The target is a cupin type-2 domain-containing protein from leotiomyceta.

Target sequence: MEIPTDQPTEVVVLPANYTSVNPPESFSDSRRGELTWHTLFSTPSTPTSDMSAGIAVCPPRTGRLHQHRHAQAEIYYILEGRGTVAVNGVEHPVEKGCAMFIPGDADHAVINDSEDELKWLYVFPTGAFTDVHYMFSHEAEKAS

Starting nanobody, numbered sequentially along the chain: EVQLVESGGGLVQAGGSLRLSCVASGIDIKTAIIAWYRQPPGNERDWVATIYKKQIMYADSVKGRFTVSRDNAKNTLYLQMNSLEPEDTATYYCWDYLRNIWGQGTLVTVSS

None of these binders has been made or assayed; all structures and binding effects are predictions.

## Step 1: I33P+Y97F

The binder's Ile33, in CDR1, grazes the target's Val12, Leu14 and Ser45 to Pro47. Tyr97, in CDR3, packs against the target's Tyr18, Ser45 and Thr46 and hydrogen-bonds to Tyr18 and the backbone of Thr39 and Leu40. I33P+Y97F is predicted to render the binder far less potent. No reliable pose emerges, and either the rigid proline or the missing hydroxyl could be responsible.

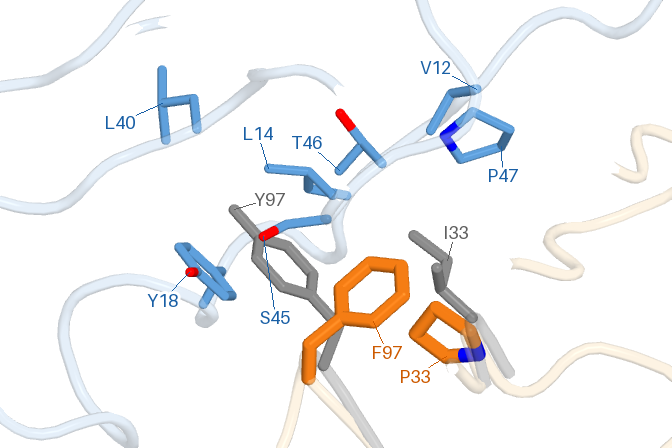
I33P+Y97F overlaid on the earlier pose near the target's Leu14, Tyr18 and Thr46, with old side chains gray, new ones orange and target residues blue. Dashes in these pictures mark polar contacts in a single prediction; some don't hold up in repeat predictions, and the text doesn't count them.

## Step 2: I33P+R99Y

Proline again replaces the lightly touching Ile33, while CDR3's Arg99 just brushes the target's Asn22. In this variant, predicted recognition is much poorer than in the incumbent, and the pose is uncertain. Suspicion falls on the shared proline, which removes a backbone NH and may distort CDR1.

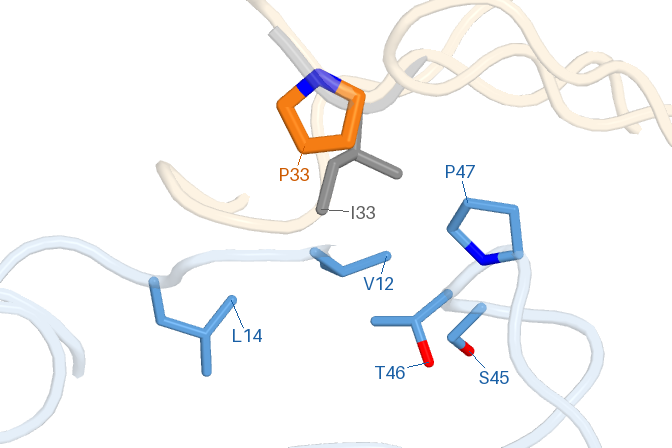
I33P overlaid on the earlier pose beside the target's Val12, Leu14 and Thr46.

## Step 3: Y97R+L98W

Tyr97 supplies ring packing and hydrogen bonds, and neighboring Leu98 rests on the target's Pro15, its backbone bonding to Asn22. Carrying Y97R+L98W, the binder forms a weaker modelled interaction than the incumbent, with no dependable pose. A charge at 97 or extra bulk at 98 may suit this largely nonpolar patch badly.

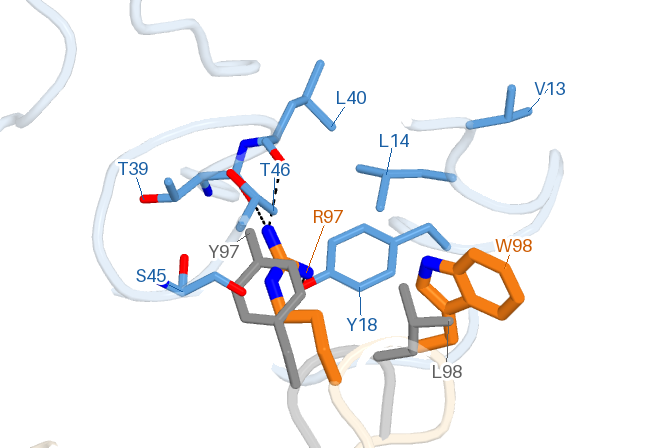
Y97R+L98W near the target's Leu14, Tyr18 and Ser45.

## Step 4: I34M+Y97F

CDR1's Ile34 has no lasting target contact, while Tyr97 reaches the target's helical Tyr18 and the strand at Thr39 and Leu40. I34M+Y97F is predicted to make the binder more potent and becomes the incumbent.

Phe97 loses the side-chain hydrogen bonds, keeps its packing on the target's Tyr18, Ser45 and Thr46, and adds Leu14. Met34 makes no steady contact. The site may value a nonpolar ring over a hydroxyl, though an indirect contribution from Met34 is equally possible.

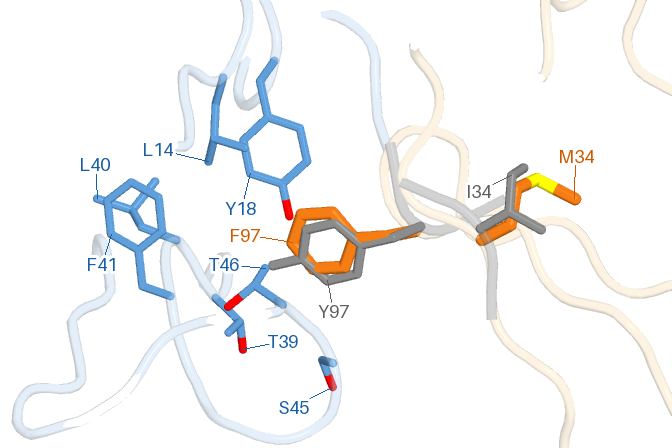
I34M+Y97F with the target's Leu14, Tyr18, Thr39 and Leu40.

## Step 5: I33F+I56M

Ile33 now packs against the target's Thr46, and CDR2's Ile56 skims Thr5 and Asp6. Computed recognition by this variant falls far below the incumbent's, and it finds no convincing pose. A ring at 33 may crowd the target's loop, but the methionine could also contribute.

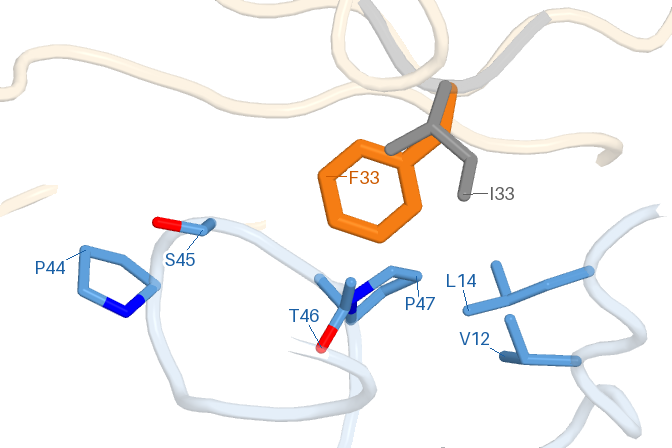
I33F overlaid on the earlier pose next to the target's Ser45, Thr46 and Pro47.

## Step 6: I29V

Ile29, in CDR1, makes no steady contact with the target. With I29V, the predicted interaction is stronger than the incumbent's, and the edit is kept. Val29 also stays out of contact, although the binder's Leu98 gains packing on the target's Val21. Any benefit is presumably indirect, perhaps through how the loops settle.

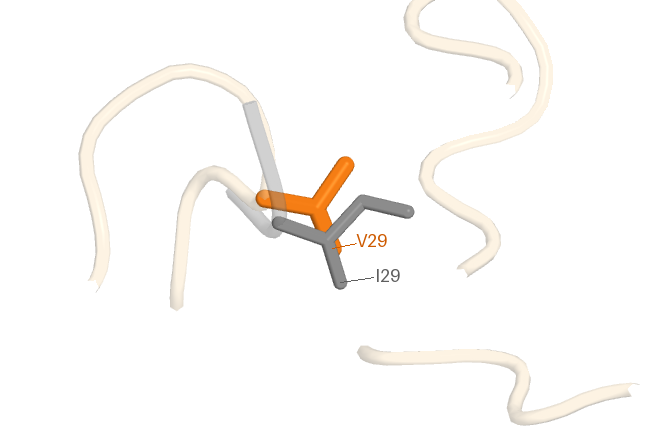
I29V, with no target residue near enough to be drawn.

## Step 7: L98E+N100T

Leu98 lies against the target's Pro15, Tyr18 and Val21, with a backbone hydrogen bond to Asn22, and Asn100 rests on Pro23. L98E+N100T leaves the binder far less potent in the prediction, without a trustworthy pose. Burying a carboxylate among nonpolar side chains is a plausible cost, although the threonine's share is unknown.

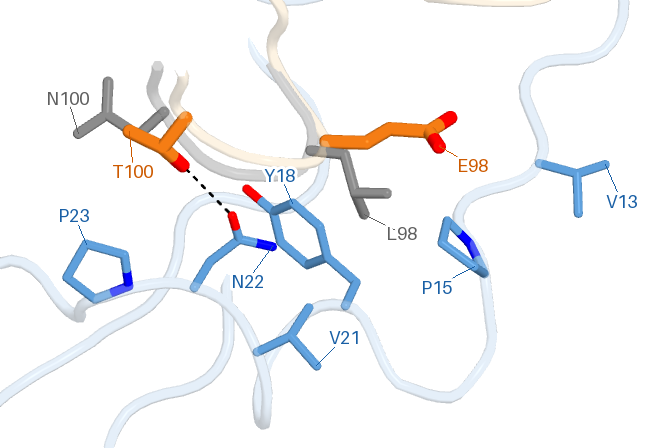
L98E+N100T beside the target's Pro15, Tyr18, Val21 and Pro23.

## Step 8: I33P

Ile33, which sits against the target's Thr46, now changes alone. Modelled recognition is much poorer than in the incumbent, and no reliable pose remains. Proline is enough to cause the loss here, probably by constraining the backbone, and could account for steps 1 and 2 as well.

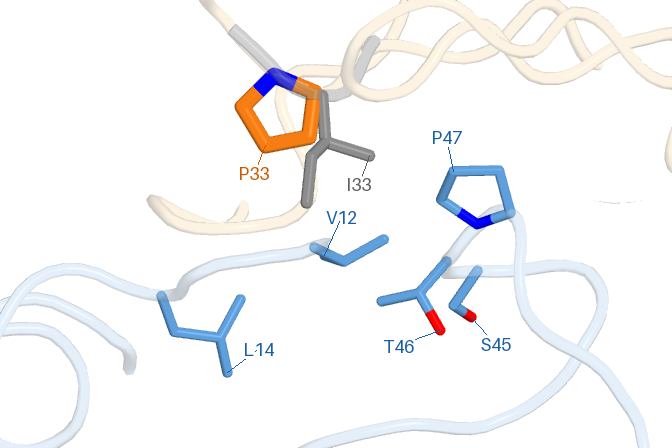
I33P overlaid on the earlier pose near the target's Leu14, Thr46 and Pro47.

## Step 9: Y52Q+I56V

CDR2's Tyr52 packs on the target's Val12 and Pro47, while Ile56 only grazes Thr5 and Asp6. Carrying both edits, the binder is expected to interact far more weakly than the incumbent, and its placement is uncertain. Glutamine probably cannot replace a broad ring against these nonpolar residues, though the valine may matter too.

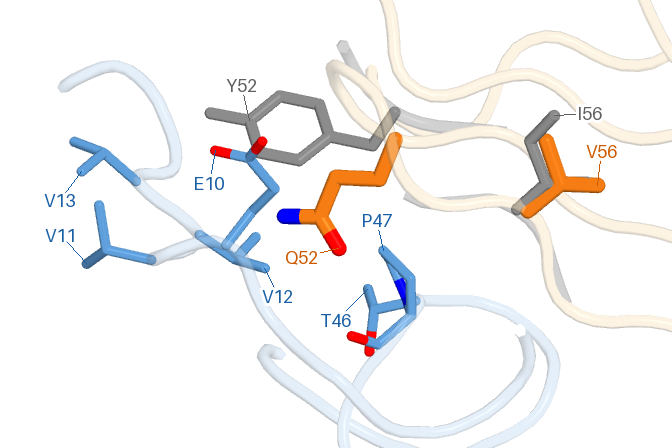
Y52Q+I56V overlaid on the earlier pose by the target's Glu10, Val12 and Pro47.

## Step 10: L98F

Leu98 covers the target's Pro15, Tyr18 and Val21 and bonds through its backbone to Asn22. L98F renders the binder neither more nor less potent in the model, so leucine stays.

Phe98 retains those contacts and adds the target's Asn17. Elsewhere, the binder's Trp47 and Met57 pick up the target's Pro4, and Ala59 picks up Glu2. The patch seems to accept either hydrophobic side chain, and the added contacts bring no evident gain.

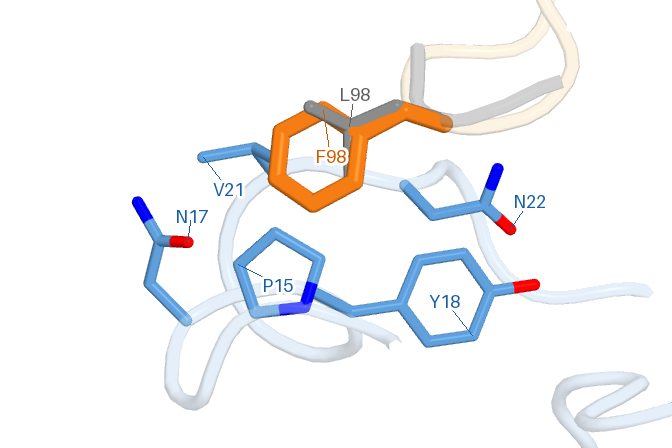
L98F among the target's Pro15, Asn17, Tyr18 and Val21.

## Step 11: Q55N+W95T

CDR2's Gln55 hydrogen-bonds to the target's Thr9 and the backbone of Gln7 and Thr9, and packs against Pro8, Glu10 and Pro47. CDR3's Trp95 leans on the target's Ser45. Predicted recognition by this variant is far poorer than the incumbent's, with no credible pose. Asparagine may be too short for those bonds, or threonine may leave a gap where the indole was.

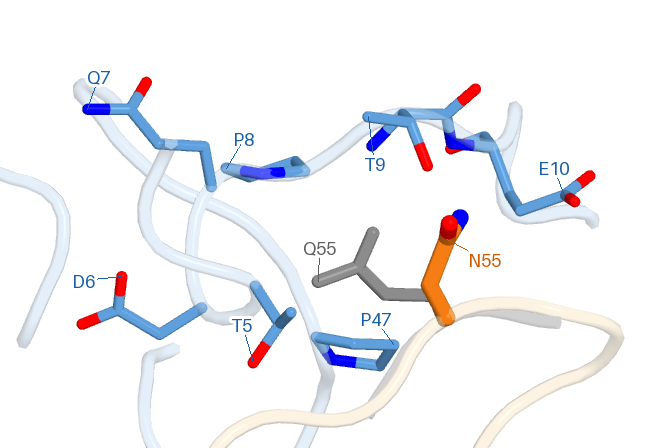
Q55N overlaid on the earlier pose near the target's Gln7, Pro8, Thr9 and Glu10.

## Step 12: I56L

Ile56 makes only glancing contact with the target's Thr5 and Asp6. With I56L, the computed interaction is weaker than the incumbent's. Leu56 brushes the target's Glu2 and Thr5, a shift too small to explain the result. The loss does suggest that position 56 could have contributed in steps 5 and 9.

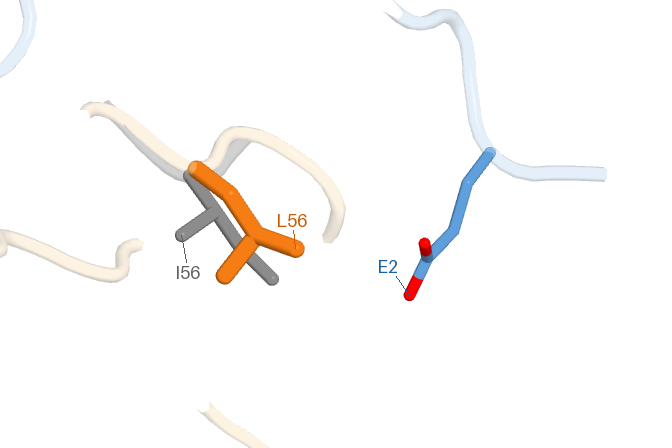
I56L beside the target's Glu2.

## Step 13: Y52P+F97Y

Tyr52 rests on the target's Val12 and Pro47. Phe97 packs against Leu14, Tyr18, Ser45 and Thr46, and its backbone bonds to Asn22. Y52P+F97Y is predicted to make the binder far less potent, and the pose is unresolved. The starting design accommodates Tyr97, so proline, which removes a ring contact and constrains CDR2, is the likelier cause.

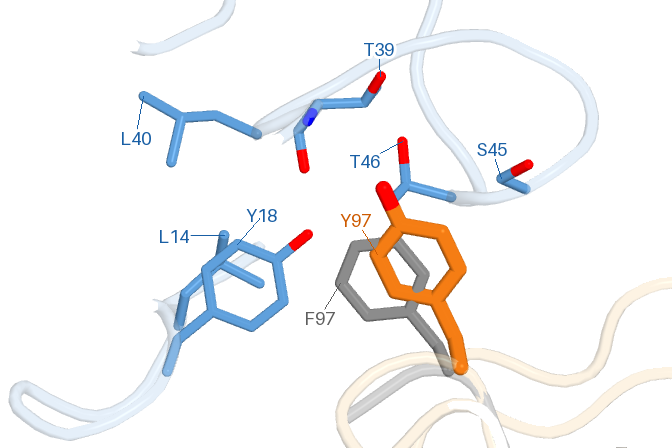
F97Y overlaid on the earlier pose with the target's Leu14, Tyr18, Thr39 and Leu40.

## Step 14: F97M+R99S

Phe97 sits between the target's Leu14, Tyr18, Ser45 and Thr46, and Arg99 now lies against Val21. In this variant, expected recognition drops far below the incumbent's, with no dependable pose. Flexible methionine may fill the ring's space poorly, or serine may be too small to cover the valine.

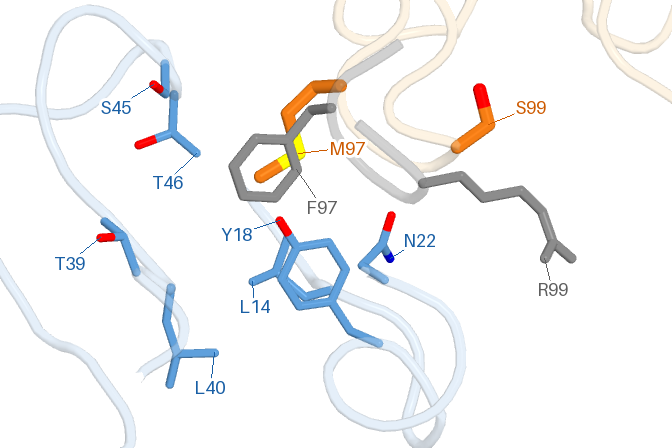
F97M+R99S near the target's Leu14, Tyr18, Asn22 and Thr46.

## Step 15: R99Y+N100D

Arg99 packs on the target's helical Val21, and Asn100 on Pro23. Carrying R99Y+N100D, the binder forms a stronger predicted interaction than the incumbent and replaces it.

Tyr99 and Asp100 keep the same partners. The binder's Trp47 and Met57 gain the target's Pro4, and Tyr52 gains a hydrogen bond to the backbone of Val13. An aromatic ring may suit the valine better than arginine does, but the two edits cannot be separated. Tyrosine's presence here further implicates proline in step 2.

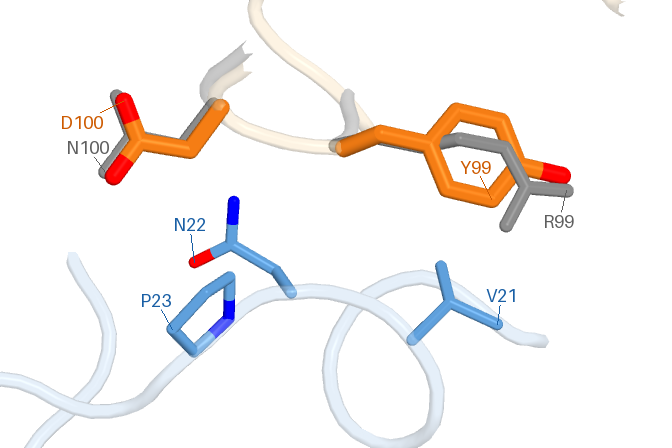
R99Y+N100D against the target's Val21, Asn22 and Pro23.

## What the predictions favor

The best design carries I29V+I34M+Y97F+R99Y+N100D. It is predicted to bind far better than the start, with moderate confidence in the modelled interface.

Final sequence: EVQLVESGGGLVQAGGSLRLSCVASGIDVKTAIMAWYRQPPGNERDWVATIYKKQIMYADSVKGRFTVSRDNAKNTLYLQMNSLEPEDTATYYCWDFLYDIWGQGTLVTVSS

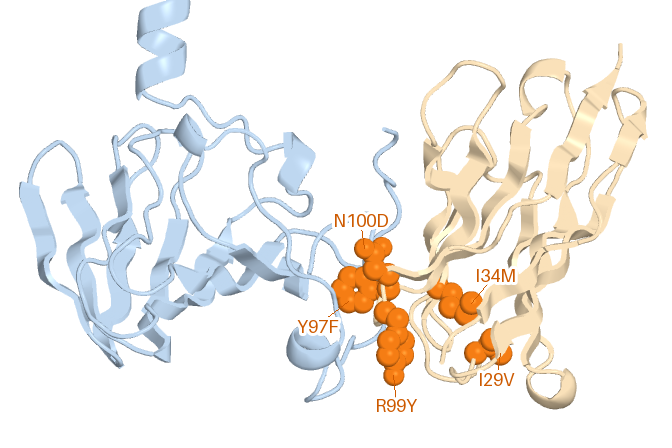
The final complex, with the target pale blue, the binder pale orange and side chains that differ from the start as orange spheres.

The predictions favor a largely hydrophobic CDR3 over the target's stretch from Leu14 to Pro23 and its Ser45 and Thr46. That means an aromatic ring at binder position 97, leucine or phenylalanine at 98, Tyr99 paired with Asp100, and Trp95 retained.

In CDR2, they favor keeping Tyr52's ring against the target's Val12 and Pro47, and Gln55's long amide reaching Thr9. The binder's Trp47, Thr50 and Met57 cover the target's Pro4, Pro44 and Pro47, while Asp60, Ser61 and Lys63 make polar contacts with Glu2, Thr5 and Asp6; none of these binder positions was varied. Isoleucine is preferred at 33 and 56, and Val29 appears to help without touching the target.

The clearest edits to avoid are proline at 33 and leucine at 56. Evidence from paired edits also argues, less firmly, against bulk at 33, charge at 97 or 98, losing the ring at 52, 95 or 97, and shortening Gln55.